# Mutating a nanobody against an Actinocatenispora cupin

The target was a cupin from Actinocatenispora: MPALSYADAPTVEAHGISARPMAVPSRGSTELAIWYLTVPPHSDPQQHSVDREEVFVVRSGVLSGHIDGAAVAAGPGDALLVPPGVEFAVGNSGDEPAVALVCTSAGVTATVQGAPVTPPWSR

The starting nanobody, numbered sequentially along its chain, was: QVQLVESGGGLVQAGGSLRLSCTASGYTGAFDGMAWYRQAPGKERELVAAINFDGITNYADSVKGRFTISRDNTKNTVSLQMDSLKPEDTAVYYCNAIELSGTTSYPHLFWGQGTQVTVSS

Every structure and effect described here came from a computational prediction, and none was confirmed by experiment.

## 1. N58->D

The CDR2 mutation N58->D was predicted to impair binding. The asparagine had hydrogen-bonded to the backbone of target G114 while resting against P116, and aspartate kept only the P116 contact. The bond probably needed the amide as a donor, a role a carboxylate cannot fill.

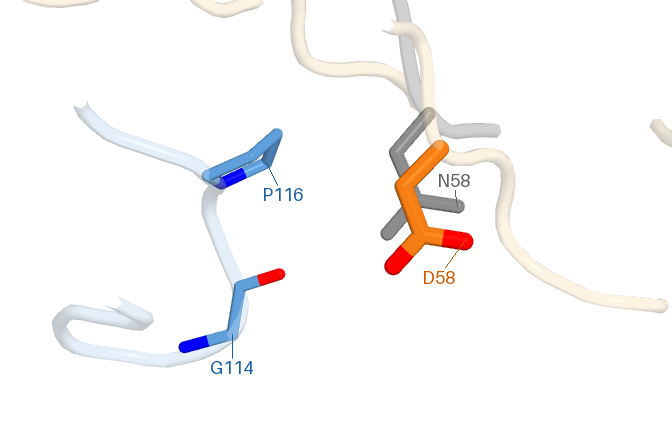
N58->D beside target G114 and P116, with the old side chain gray, the new one orange and target residues blue. These views use one predicted model apiece and draw its polar contacts as dashes; the text goes by what most predictions agree on, which may be fewer bonds.

## 2. A30->F

The calculation disfavored A30->F in CDR1. Alanine had only grazed target R123, and phenylalanine found no stable partner, so the extra hydrophobic surface apparently bought nothing. The contacts did not explain why it did harm.

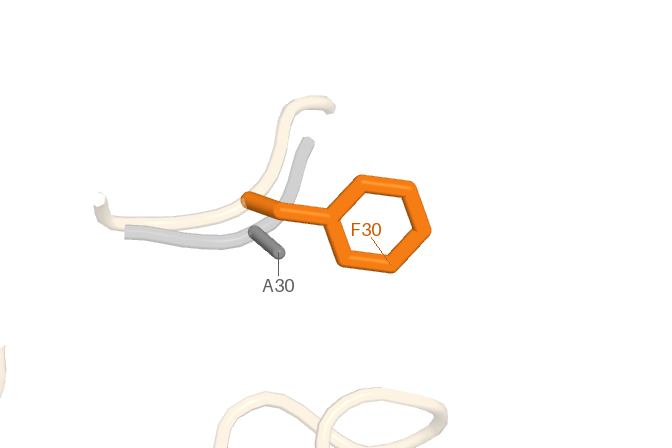
A30->F, with no target residue near enough to be drawn.

## 3. T104->R

With T104->R in CDR3, the nanobody was far less likely to bind, by the model. Threonine had hydrogen-bonded to target E54 and, through its backbone, to H48, while fitting against V108 and P119. The mutant could not be placed reliably. Arginine was plausibly too long for this site, despite the nearby glutamate.

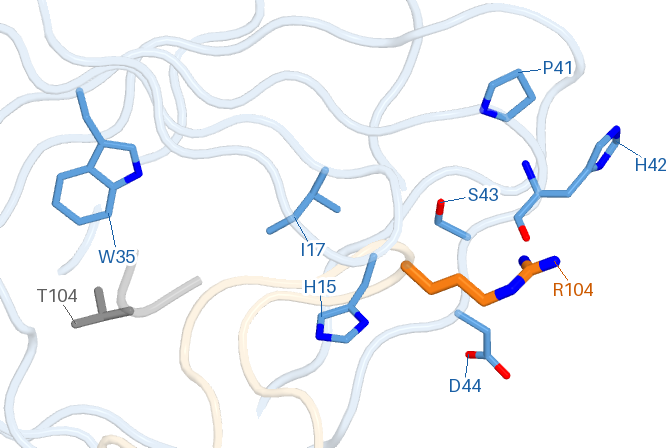
T104->R laid onto the earlier design's pose, with target H15, I17, W35 and P41 through D44.

## 4. D54->G

The CDR2 mutant D54->G underperformed in silico. Aspartate had formed a hydrogen bond with target T118, which glycine hardly reached. Losing that bond was the likely cost, perhaps along with a floppier loop.

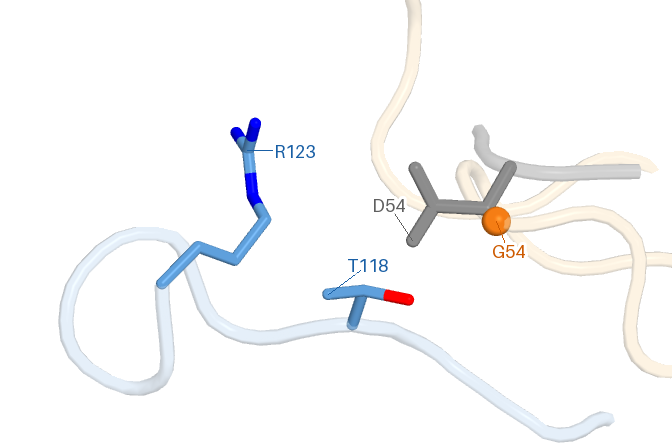
D54->G near target T118 and R123.

## 5. L100->H

L100->H in CDR3 was predicted to be severely damaging. Leucine had lain across target V117, P119 and P120. Histidine lost P119, although binder D32 picked up T118. This valine- and proline-rich surface seemed to suit a branched hydrocarbon better than a polar ring.

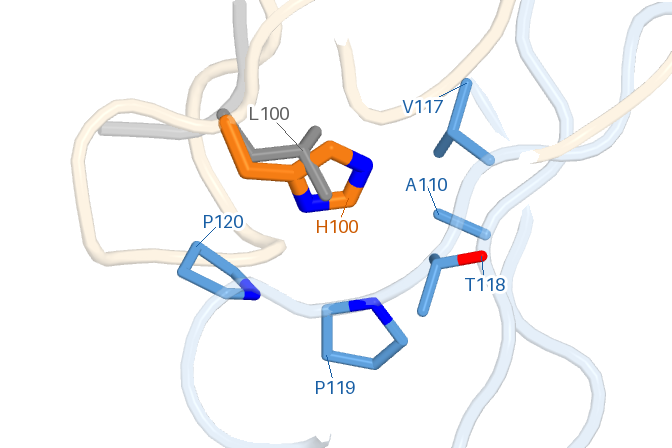
L100->H with target A110 and V117 through P120.

## 6. N52->S

The calculation favored N52->S in CDR2, and this mutant replaced the starting design as the running best. Asparagine had only skimmed target P116, V117 and T118. Serine settled against P116 and V117, and binder D54 gained packing with T118. The shorter side chain probably let CDR2 approach the target strand more closely.

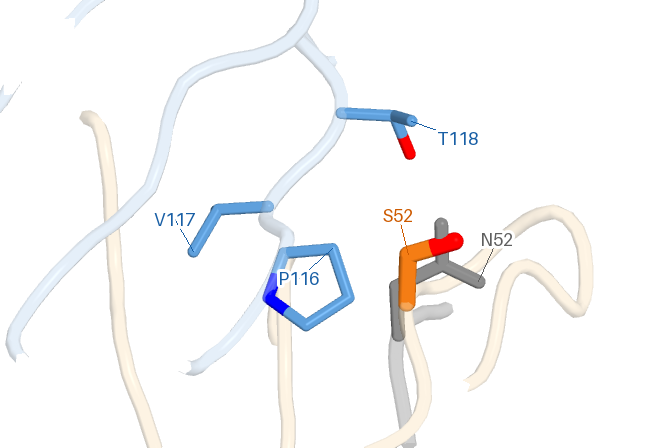
N52->S beside target P116, V117 and T118.

## 7. T104->S

T104->S was predicted to be tolerated, with no clear gain, so threonine stayed. Serine kept the backbone hydrogen bond to target H48 and leaned on that residue, but lost the E54 bond and the P119 contact. Binder S105 gained target P45, while binder L100 lost P120. Set beside the arginine result, this suggested that small size mattered more here than the bond to E54.

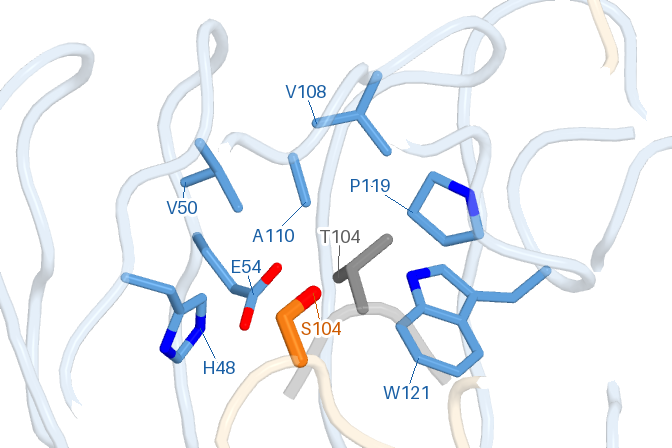
T104->S among target H48, V50, E54, P119 and W121.

## 8. G102->Y

G102->Y in CDR3 left the nanobody less likely to bind, by the model. Where glycine had made only glancing contacts, tyrosine pressed against target V12, A19, P21, V24, W35 and W121, and its backbone hydrogen-bonded to W35. Binder A30 gained a backbone bond to target R123, and binder L100 lost P120. These richer contacts did not account for the result, though the ring may have strained the loop.

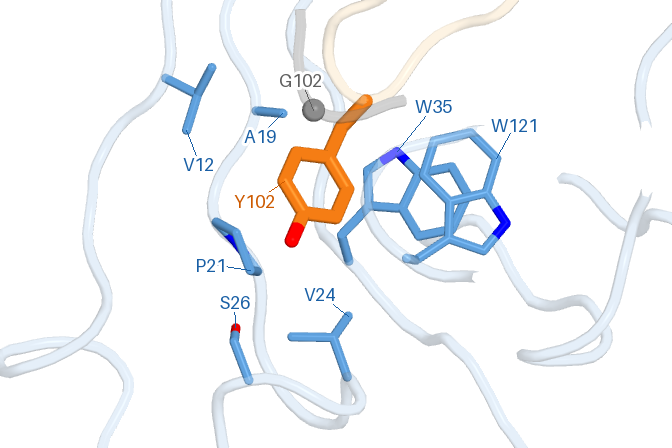
G102->Y among target V12, A19, P21, V24, W35 and W121.

## 9. P107->A

P107->A in CDR3 was predicted to improve binding and joined S52 in the running best. Proline had sat against target Q46, H48 and V112. Alanine traded that packing for a backbone hydrogen bond to Q46, plausibly using the amide hydrogen that proline lacks.

Other contacts shifted too. Binder T103 reached target I17, binder S105 reached P45, and binder E99 lost its bond to H15. At target R123, binder D54 took over the salt bridge from D32, and F53 let go.

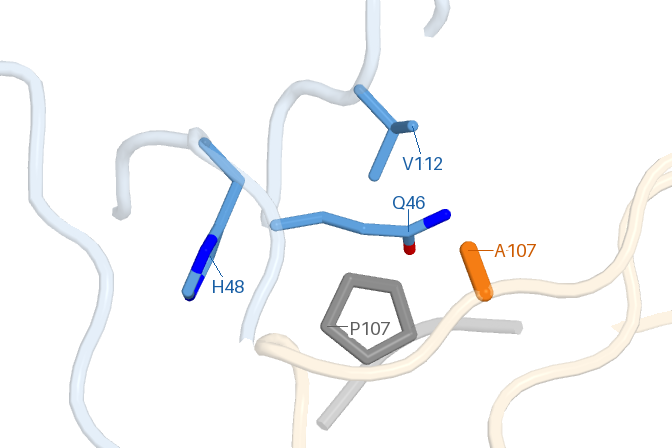
P107->A beside target Q46, H48 and V112.

## 10. Y106->R

The CDR3 mutant Y106->R underperformed badly in silico. Tyrosine had covered target I17, S43, D44 and P45 and hydrogen-bonded to the S43 backbone, whereas arginine merely brushed H15 and Q46. Binder S101 and T103 also lost target A14 and L37, respectively, suggesting that the ring had helped seat the rest of the loop.

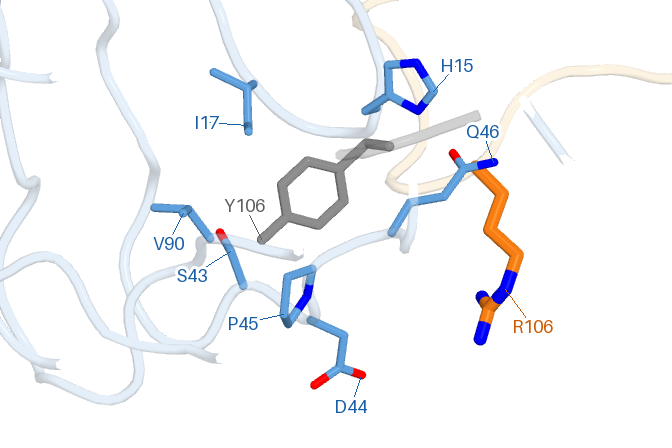
Y106->R with target H15, I17 and S43 through Q46.

## 11. S101->A

S101->A in CDR3 was disfavored by the calculation. Serine had contacted target A14, and alanine added H15 and I17, while binder T103 lost I17. The salt bridge to target R123 moved back from binder D54 to D32. These exchanges offered no clear reason for the decline.

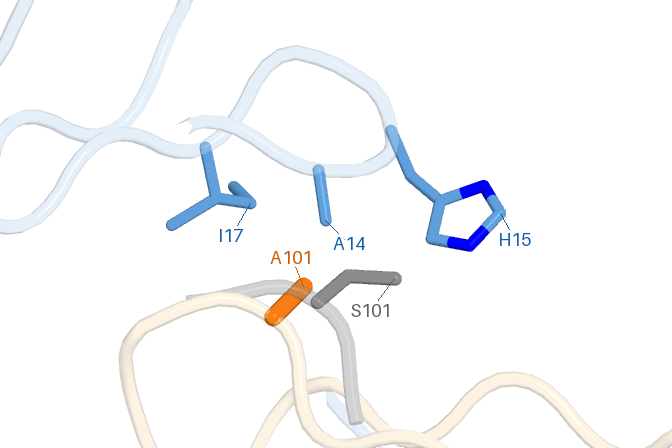
S101->A beside target A14, H15 and I17.

## 12. A107->M

A107->M was predicted to be damaging, so alanine stayed. Methionine preserved the backbone bond to target Q46 and added packing with Q46 and V112. However, binder T103 and S105 lost the contacts with target I17 and P45 that had arrived with alanine. As with proline, a larger residue here may have displaced its neighbors.

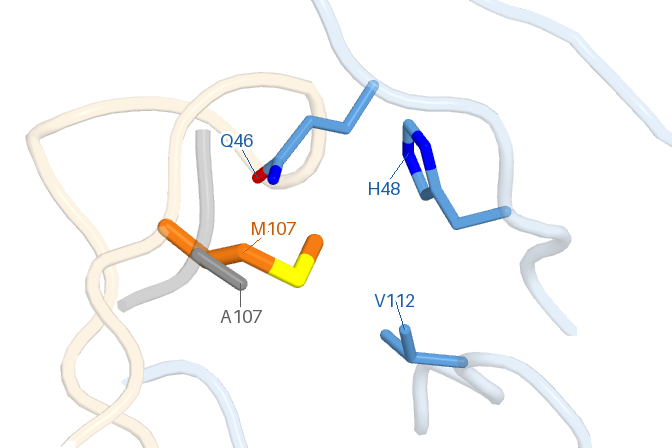
A107->M beside target Q46, H48 and V112.

## 13. I98->L

I98->L, near the base of CDR3, underperformed in silico. Isoleucine had touched target V117, and leucine reached V112 as well. Binder T103 again lost target I17, and the R123 salt bridge returned to binder D32. The beta-branched isoleucine may have braced the loop better, but the contacts left the cause uncertain.

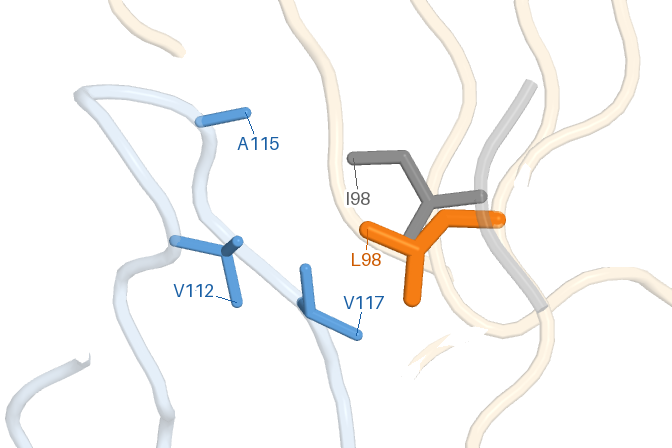
I98->L with target V112, A115 and V117.

## 14. T57->I

The calculation was indifferent to T57->I in CDR2, and the mutation was not kept. Both side chains made only marginal contact with target P116, consistent with a position that contributed little to the interface.

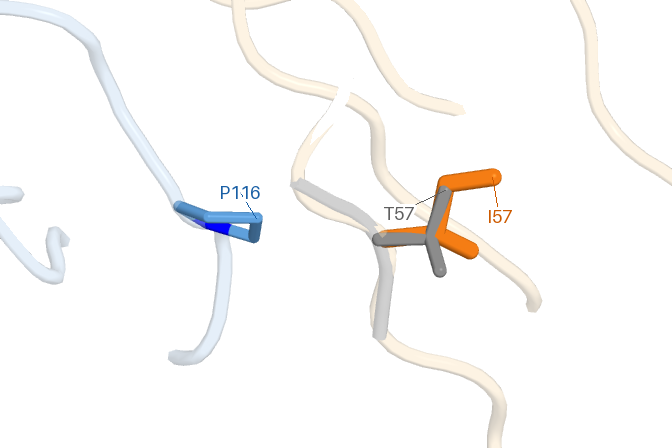
T57->I near target P116.

## 15. S105->I

S105->I in CDR3 was predicted to impair binding sharply. Isoleucine retained serine's contact with target P45 and its main-chain pairing with Q46, and added I17 and L37, but lost the hydrogen bond to the V90 backbone. Binder T104 came away from target A110, and binder Y106 from S43. Hydrophobic bulk appeared to be a poor substitute for a well-placed hydroxyl.

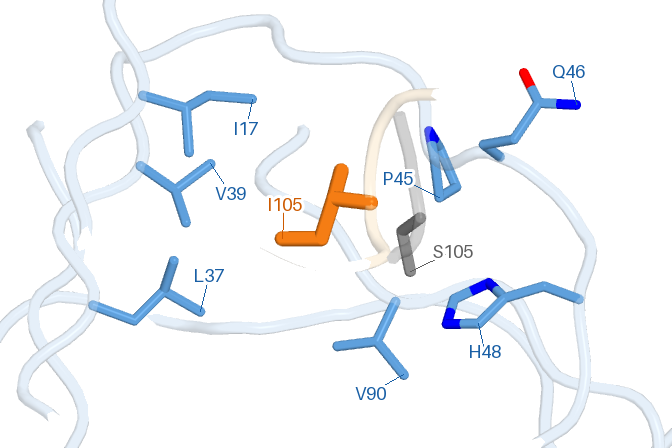
S105->I among target I17, L37, P45, Q46 and V90.

## 16. G33->K

The calculation strongly disfavored G33->K in CDR1. Glycine had lain just within reach of target P116 and V117. Lysine engaged both and hydrogen-bonded to the P116 backbone. Despite further gains by binder Y37 and S101, binder D32 lost its main-chain bond with target T118, and binder L47 and A50 lost G114 and A115. The long side chain probably wedged this target segment away.

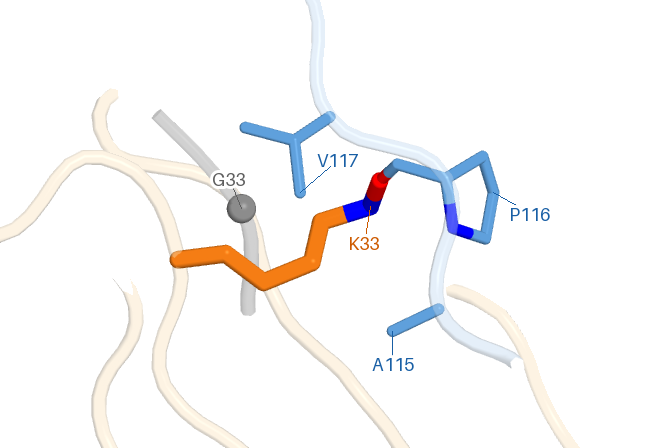
G33->K beside target A115, P116 and V117.

## 17. T103->H

T103->H in CDR3 was predicted to be advantageous and was carried into the running best. Threonine had contacted target I17 and L37. Histidine kept L37, reached F56 and F88, and hydrogen-bonded to E54. Binder G102 also gained a backbone bond to target W35, and binder I56 met T109. The imidazole seemed well matched to a site combining aromatic walls with an acidic partner.

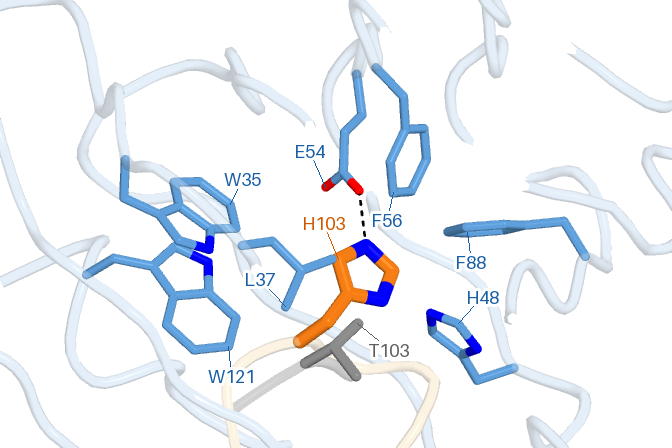
T103->H among target W35, L37, E54, F56 and F88.

## 18. S105->V

By the model, the S105->V mutant was much less likely to bind. Valine kept the main-chain bond with target Q46 and touched I17, but lost P45 and the bond to V90. Binder H103 shifted from target L37 and F56 toward W35, P119 and W121. As with isoleucine, a branched side chain without a hydroxyl apparently unsettled the surrounding loop.

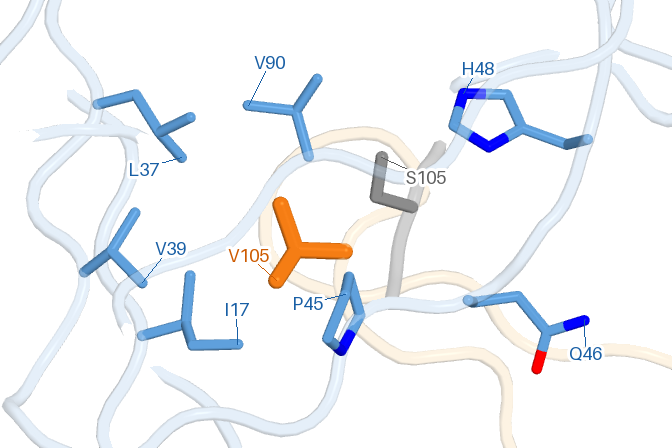
S105->V among target I17, L37, P45, Q46 and V90.

## The final design and what this target wanted

The best design overall was mutant 17, which combined N52->S, P107->A and T103->H. It far outperformed the starting nanobody in silico, and its interface was predicted with confidence.

Its sequence was: QVQLVESGGGLVQAGGSLRLSCTASGYTGAFDGMAWYRQAPGKERELVAAISFDGITNYADSVKGRFTISRDNTKNTVSLQMDSLKPEDTAVYYCNAIELSGHTSYAHLFWGQGTQVTVSS

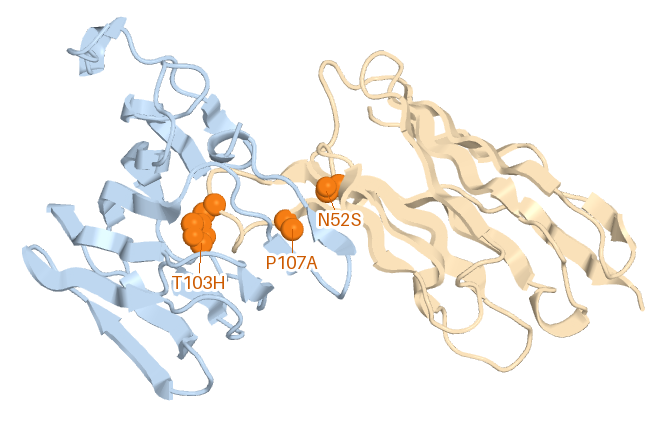
The final complex, with the target pale blue, the binder pale orange and the side chains changed from the start as orange spheres.

The predictions favored an interface built around CDR3. They called for an aliphatic L100 against target V117 and P119, histidine at binder 103 between target F56, F88 and E54, and an aromatic Y106 along target S43 to P45. Between these, they favored small hydroxyl residues: threonine or serine at binder 104 beside target H48, and serine at 105 bonding to the target V90 backbone. Alanine did best at binder 107, where its backbone could bond to target Q46.

Along target G114 to T118, the predictions favored small residues at binder 33 and 52, with binder D54 and N58 supplying hydrogen bonds. They most strongly disfavored long, positively charged side chains at binder 33, 104 and 106, histidine at 100, and branched hydrophobic residues at 105. Added bulk at binder 102 or 107 was also best avoided, since it made more contacts yet lowered predicted binding.